The target is thioredoxin peroxidase from Sordariomyceta.

Target sequence: MRAPSNPVRAPCIYESPPPTQPPPTPDTQPPSQPANHPRQQIMPTLKVGDSFPDDVAFAYIPPSAEGDIKVCGIPQQYDASKEFKAKKVILVSVPGAFTPTCQASHLPSYLDNKARLRAKGVDHVVVVAFNDPYVMSAWGKANAVADDFVIFASDADAKFSKSIGWNLGERTARYAIVVDHGKVVYASRDDDPKSIDQSGAETVLGKL

Starting minibinder sequence: MSELREIRRMIKKAKNLDELRIVQRKILKADRMLERMYARAEKKGGNEKEIKEVEKELQELAKLRRMFRRKMMEILQ

Predicted structure:
């Protein structure tokens, strides 16, 4: 993993490191393991009625009065499991900040509906992607968001999304999960990359 | 109302990130005000006329937020 060798002095828009090199090939054959091989990495998807998993954390730069996209904040841990146990939260995942559907449709559906979401008792909307917390912070600023209702956070390496099987390779999938004081009350993924039918705010509002 | 028209004019005239930061703060202030108005209307037994009027203002603000984003991306290129 290569870090940039040239520090970016003024802009805080962080260049992502290049991807790691491909894994080495197995000895003589691809993975063809029989179905009886123990699963070590597969976790059940979340369903309505489940408790939200313990030990889930994201990286984020907390909202502040500083709206200047050129000024970097300091990344901190967002303890999602603790926060979601105490509150009513919508976890919104997008495949990438600043990408077409995410920017044109998915995020705006939540920003345009903040008042309705608050009226239904939602304490926060947490928007995650695989991007680093600097990119996620900049994305919020570029959309004129600096309150503490819509929080932009990084699911680093798509760790949480992979743990529930809702990743797209190295990226997070498009989904929404509503957690009400620790209990999952909605969870759905959009399989069509241009669709927000399952995870957009209009649908989520109908489930609150 | 007149705040939203002022924001629209400021977005159109903005030439740099410092000017957009001023616009950003005005958008945030308008957003907080409209959300408080919405919450108040909901608590008062859901006055449909008042709620619909605030929703119209929230729709205008949504358009302004999209204009702001487009201008931001223009300046950042």
């Amino acid at each position: 993993m290569r870090a940039p060798s040239n520090p970016v002095r003024a802009p805080c828009i962080y260049e992502s490191p290049p991807p790691t090199q491909p894994p080495p090939t197995p000895d003589t054959q691809p993975p063809s393991q029989p179905a009886n091989h123990p699963r070590q990495q597969i976790m059940p998807t979340l369903k309505v009625g489940d408790s939200f998993p313990d030990d889930v954390a994201f990286a984020y730069i907390p909202p502040s009065a500083e709206g200047d996209i050129k000024v970097c904040g300091i990344p901190q841990q967002y303890d999602a499991s603790k926060e979601f146990k105490a509150k009513k939260v919508i976890l919104v995942s997008v495949p990438g900040a600043f990408t077409p559907t995410c920017q044109a449709s998915h995020l705006p559906s939540y920003l345009d509906n903040k008042a309705r979401l608050r009226a239904k008792g939602v304490d926060h909307v947490v928007v995650v992607a695989f991007n680093d917390p600097y990119v996620m912070s900049a994305w919020g600023k570029a959309n004129a968001v600096a309150d503490d209702f819509v929080i932009f956070a990084s699911d680093a390496d798509a760790k949480f999304s992979k743990s529930i099987g809702w990743n797209l390779g190295e990226r997070t999938a498009r989904y929404a999960i509503v957690v009400d004081h620790g209990k999952v009350v909605y969870a759905s993924r959009d399989d069509d990359p241009k669709s927000i039918d399952q995870s957009g705010a209009e649908t989520v509002l109908g489930k609150l | 109302m007149s705040e939203l028209r002022e924001i629209r004019r400021m977005i159109k005239k903005a030439k740099n990130l410092d000017e957009l930061r001023i616009v950003q703060r005005k958008i945030l202030k308008a957003d907080r005000m409209l959300e408080r108005m919405y919450a108040r209307a909901e608590k008062k037994g859901g006055n449909e006329k008042e709620i619909k009027e605030v929703e119209k203002e929230l729709q205008e603000l949504a358009k302004l937020r999209r204009m702001f984003r487009r201008k931001m991306m223009e300046i950042l290129q």

All structures and effects on binding described here are computed estimates that have not been tested by experiment.

## Variant 1: Ala39→Leu

The Ala39→Leu variant is predicted to be a much better binder than the starting design. Ala39, in the binder's second helix, makes no lasting contact with the target, whereas leucine reaches Arg118 and Ala119 on a target helix. The larger side chain probably adds buried nonpolar surface against the alanine and the aliphatic stem of the arginine.

Elsewhere, binder Arg25 gains a salt bridge to target Glu66. Binder Arg65 loses its hydrogen bond to the backbone of target Asn143, but also moves away from the like charge of target Lys114. The edit is kept, and this variant becomes the current lead.

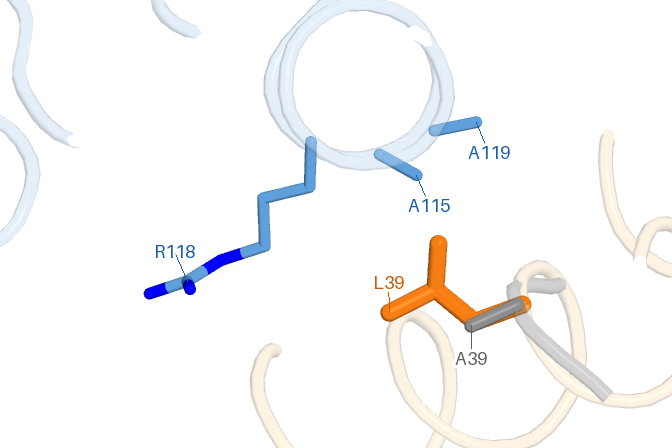
Ala39→Leu beside target Ala115, Arg118 and Ala119, with the old side chain in gray, the new one in orange and target residues in blue. Here and below, any dashes link polar atoms that lie close in one sampled model; only those that persist from model to model count as bonds in the text.

## Variant 2: Glu35→Lys

For the binder carrying Glu35→Lys, modelled association with the target is strongly disfavored relative to the current lead. Glu35, one turn from Leu39 in the second helix, lies against target Lys114 and Ala115 and forms salt bridges with Lys114 and Arg118. With lysine here, the binder cannot be placed reliably on the target, so the new contacts are unknown. The likely cause is charge reversal, which puts a cation next to the basic residues that the carboxylate had paired with. Glu35 is retained.

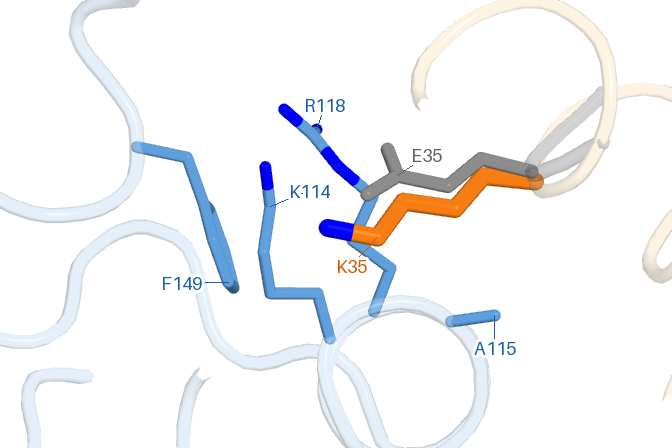
Glu35→Lys laid onto the earlier design's pose, with target Lys114, Ala115, Arg118 and Phe149.

## Variant 3: Lys49→Arg

Under the Lys49→Arg edit, interaction with the target is expected to be essentially unaffected. Position 49 lies in the binder's third helix, and neither side chain makes a persistent contact with the target. An exchange that preserves charge away from the interface has little opportunity to alter recognition. The edit is not carried forward.

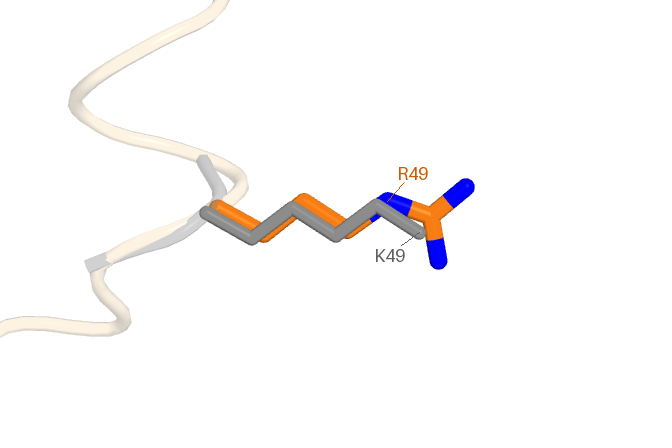
Lys49→Arg, with no target residue near enough to be drawn.

## Variant 4: Ala62→Gly

With Ala62→Gly, binding to the target rises in the model. Ala62, in the third helix, rests against target Asp112, while glycine only grazes that residue. The other change is that binder Arg65 again approaches the like charge of target Lys114.

These contacts do not account for the gain. Removing the methyl group may relieve crowding beside the aspartate, but this is conjecture, particularly as glycine usually costs a helix some stability. The edit joins Ala39→Leu in the current lead.

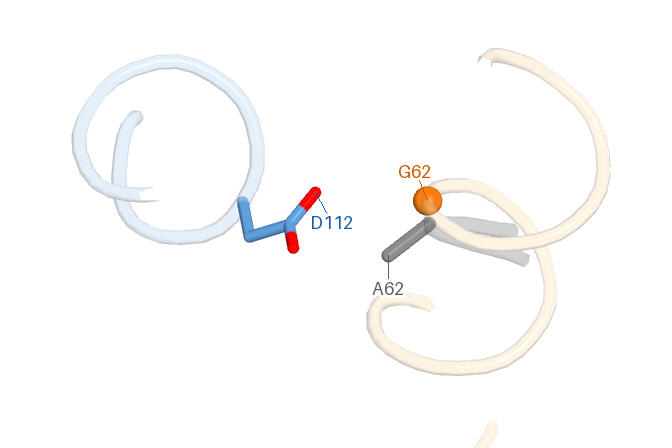
Ala62→Gly next to target Asp112.

## Variant 5: Gln24→Tyr

Predicted binding after Gln24→Tyr is about unchanged. Gln24, in the second helix, hydrogen-bonds to the backbone of target Gly67 and lies against Gly67 and Ala144. Tyrosine bonds instead to the backbone of Ser64 and spreads across Ala65, Gly67, Lys141, Ala144 and Ala146.

Binder Arg65 also rearranges, gaining hydrogen bonds to the backbone of target Asn143 and Ala144 while losing its contact with Leu111 and its salt bridge to Asp112. The gains and losses may offset one another, so a wider footprint need not be an advantage. The current lead keeps Gln24.

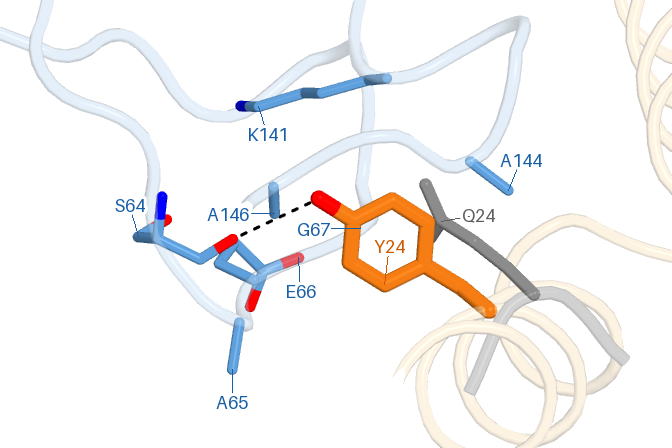
Gln24→Tyr among target Ser64, Ala65, Glu66, Gly67, Lys141, Ala144 and Ala146.

## Variant 6: Arg65→Gln

Arg65→Gln is predicted to cause a large impairment. In the current lead, Arg65 extends from the third helix to contact target Leu111 and Asn143 and to form a salt bridge with Asp112, despite the nearby positive charge of Lys114. The glutamine variant yields no dependable model of the complex. Glutamine can still form hydrogen bonds, but it is shorter and neutral, and it probably cannot reproduce the arginine's combination of reach and charge. The edit is discarded.

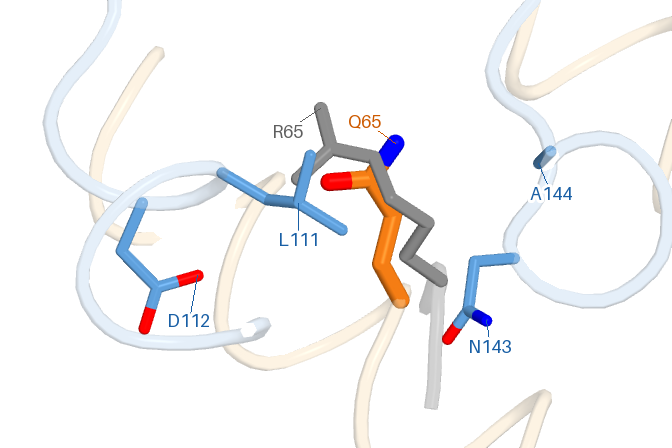
Arg65→Gln with target Leu111, Asp112, Asn143 and Ala144.

## Variant 7: Arg65→Asn

The Arg65→Asn variant is computed to be a far poorer binder than the current lead. Again, no well-defined binding arrangement emerges. Asparagine is shorter still than glutamine and equally unable to pair ionically with target Asp112, and it offers little aliphatic surface to Leu111. Together, the two amide variants suggest that polarity alone is insufficient at this position. Arg65 stays.

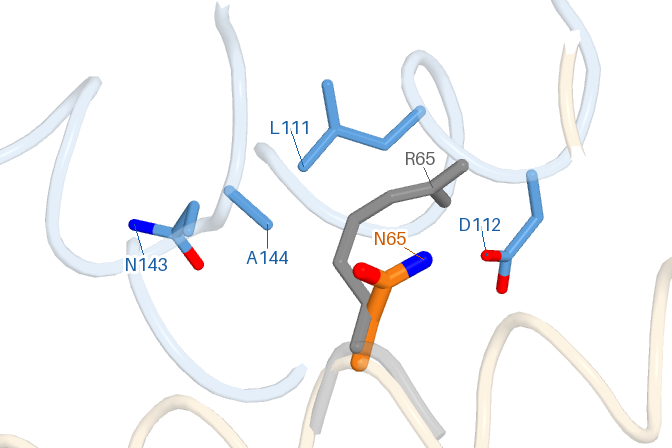
Arg65→Asn with target Leu111, Asp112, Asn143 and Ala144.

## Variant 8: Tyr38→Leu

For the binder carrying Tyr38→Leu, predicted association is heavily disfavored. Tyr38, in the second helix, lies over target Ala115 and Arg116, and with leucine in its place the binder's position on the target becomes uncertain. Leucine is hydrophobic, but it is shorter and branched, and may be unable to cover this stretch of target helix as a flat ring does. The edit also removes the hydroxyl group, and this variant alone cannot separate the two effects. The current lead is unchanged.

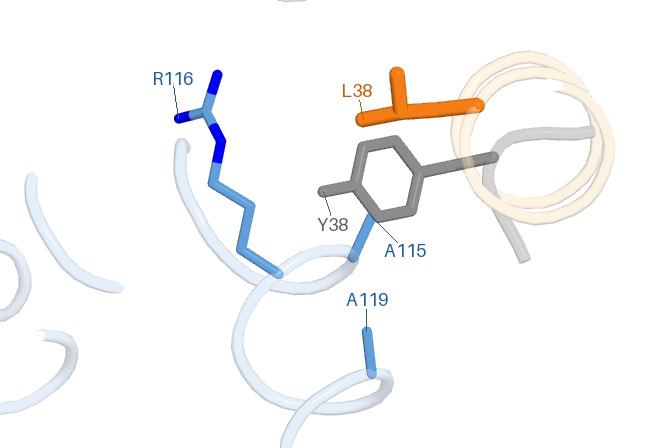
Tyr38→Leu facing target Ala115, Arg116 and Ala119.

## Variant 9: Tyr38→Phe

Under Tyr38→Phe, the modelled interaction stays on par with the current lead. Phenylalanine preserves the contacts with target Ala115 and Arg116. Set against the leucine result, this suggests that the aromatic ring matters and the hydroxyl is dispensable.

Elsewhere, binder Leu76 gains contact with target Ile69, while the salt bridges from binder Asp18 to target Lys70 and from binder Arg65 to target Asp112 are lost. As in variant 5, the latter bridge disappears without an evident penalty, so it is unlikely to be all that Arg65 contributes. Tyr38 is retained.

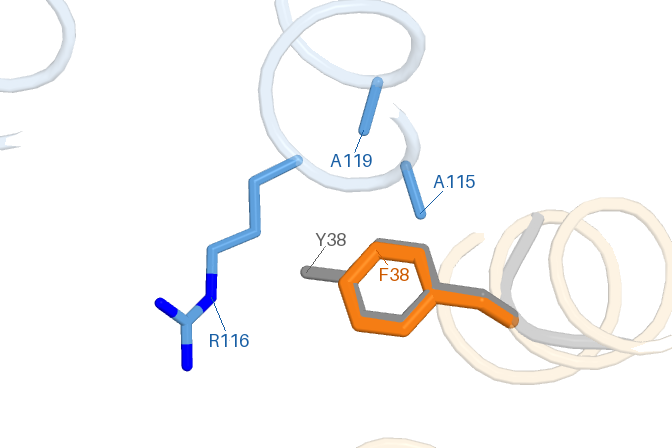
Tyr38→Phe facing target Ala115, Arg116 and Ala119.

## Variant 10: Arg25→Asp

With Arg25→Asp, binding holds steady in the model. Arg25, in the second helix, forms a salt bridge with Glu66 in a target loop, whereas aspartate has no stable partner on the target. The ion pair therefore seems to contribute little, perhaps because it is exposed to water, which weakens such interactions. This also suggests that its appearance in variant 1 was not the main source of that gain. The edit is not adopted.

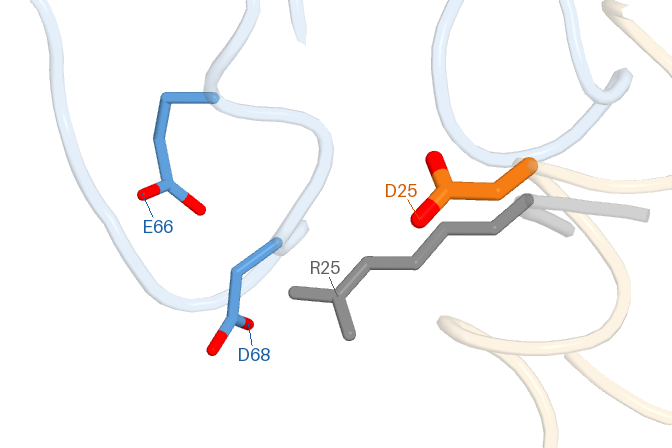
Arg25→Asp near target Glu66 and Asp68.

## Variant 11: Asp18→Tyr

Binding after Asp18→Tyr is predicted to remain much the same. Asp18, early in the second helix, forms a salt bridge with target Lys70. Tyrosine gives this up and finds no consistent contact of its own, while binder Glu35 comes to rest against target Arg118. As at position 25, an ion pair with this target loop appears expendable. The current lead keeps Asp18.

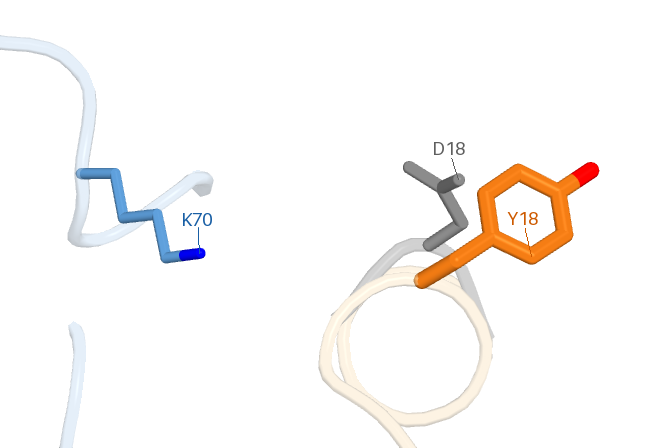
Asp18→Tyr near target Lys70.

## Variant 12: Arg69→Asp

Arg69→Asp brings a severe impairment in predicted binding. Arg69, in the binder's third helix, lies along target Gln103, and aspartate replaces this contact with a hydrogen bond to the same residue. Binder Glu35 loses its contact and salt bridge with target Lys114 while gaining contact with Arg118, and binder Arg65 gains a hydrogen bond to the backbone of target Asn143.

The new hydrogen bonds evidently do not compensate. A plausible reading is that the short carboxylate lacks the nonpolar surface of the arginine stem and is costly to remove from water at this site. The edit is discarded.

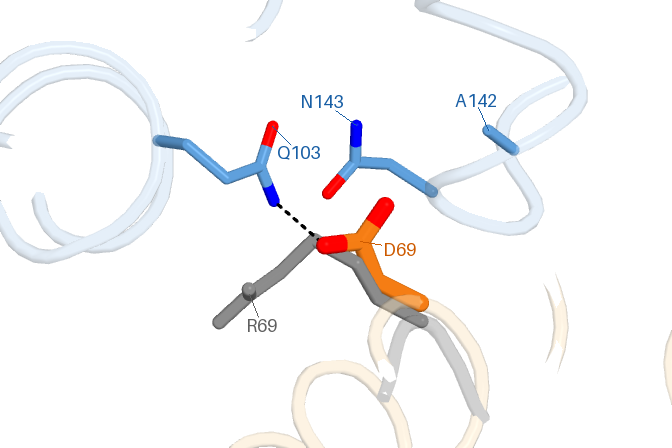
Arg69→Asp with target Gln103, Ala142 and Asn143.

## Variant 13: Arg69→Phe

The Arg69→Phe variant is predicted to be an improved binder. Phenylalanine keeps the contact with target Gln103 and extends it to Phe98 and Ala142. The site thus appears to reward nonpolar surface, which aspartate largely lacks, arginine supplies in part and phenylalanine supplies in full.

Binder Arg65 moves away from target Lys114, and binder Glu35 again exchanges its interactions with Lys114 for closer contact with Arg118. Because the Glu35 shift accompanies both outcomes at position 69, it is unlikely to explain either. The edit joins Ala39→Leu/Ala62→Gly in the current lead.

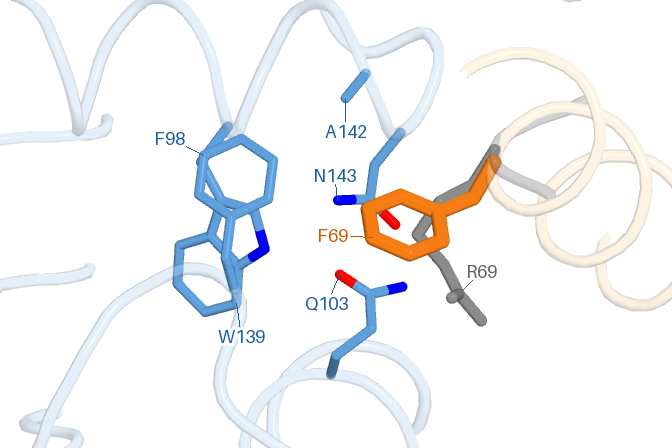
Arg69→Phe among target Phe98, Gln103, Trp139, Ala142 and Asn143.

## Variant 14: Arg21→Leu

For the binder carrying Arg21→Leu, computed association is comparable to that of the current lead. Arg21, in the second helix, contacts target Gly67 and Asp68 and forms a salt bridge with Asp68. Leucine retains only the contact with Asp68, while binder Leu17 gains one with target Ile69. The added nonpolar contact may offset the loss, or this ion pair may simply be weak, like the others along this loop. Arg21 is retained.

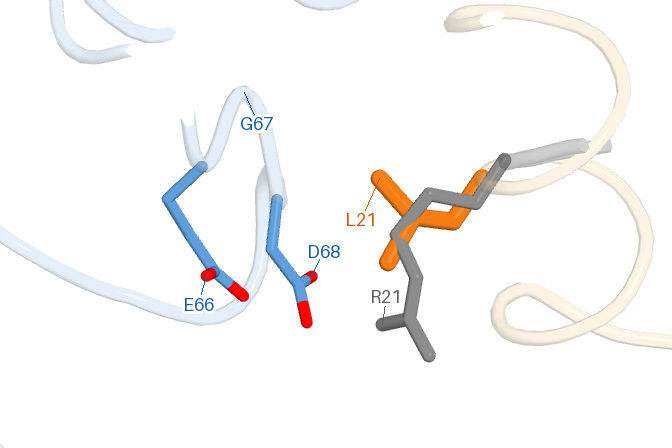
Arg21→Leu beside target Glu66, Gly67 and Asp68.

## Variant 15: Arg65→His

Under Arg65→His, interaction with the target is expected to be strongly disfavored. In the current lead, Arg65 hydrogen-bonds to the backbone of target Leu111, contacts Leu111 and Asn143, and pairs with Asp112. Histidine instead bonds to the backbone of Asn143 and touches Ala144, leaving Leu111 and Asp112 behind.

Other binder residues make new interactions with the target, Leu17 with Ile69 and Leu28 with Asp147, and Glu35 recovers its salt bridge to Lys114 while drawing back from Arg118. These do not make up the deficit. Like the two amides, histidine is shorter than arginine and mostly uncharged, and it probably cannot span the target helix and the segment around Asn143. The edit is not kept.

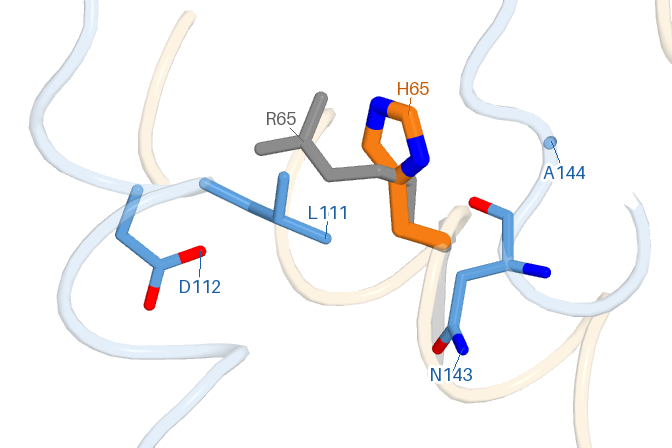
Arg65→His with target Leu111, Asp112, Asn143 and Ala144.

## Final design and target preferences

The best design overall is Ala39→Leu/Ala62→Gly/Arg69→Phe. It is predicted to bind far better than the starting design, and its interface is modelled with confidence.

Final sequence: MSELREIRRMIKKAKNLDELRIVQRKILKADRMLERMYLRAEKKGGNEKEIKEVEKELQELGKLRRMFFRKMMEILQ

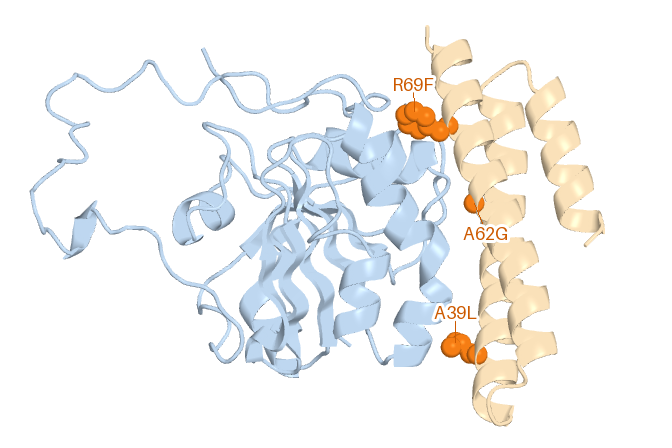
The whole final complex, with the target in pale blue, the binder in pale orange and the side chains that differ from the start as orange spheres.

The predictions favor a binder that closely covers the target helix from Leu111 to Ala119. From the binder's second helix, this calls for an acidic residue at 35 near target Lys114 and Arg118, an aromatic ring at 38 over Ala115 and Arg116, and a nonpolar side chain such as leucine at 39 against Arg118 and Ala119. In the third helix, the models favor arginine at 65, reaching target Leu111, Asp112 and Asn143, and phenylalanine at 69, against Phe98, Gln103 and Ala142. Glycine is preferred to alanine at 62, for reasons that remain unclear.

Binder positions 18, 21, 24 and 25, which face the target loop around Glu66 to Lys70, each tolerate the substitution tried without a predicted gain, as does the distant position 49. The changes to avoid, according to the models, are a positive charge at 35, leucine in place of the ring at 38, a shorter neutral side chain at 65 and a short acidic one at 69.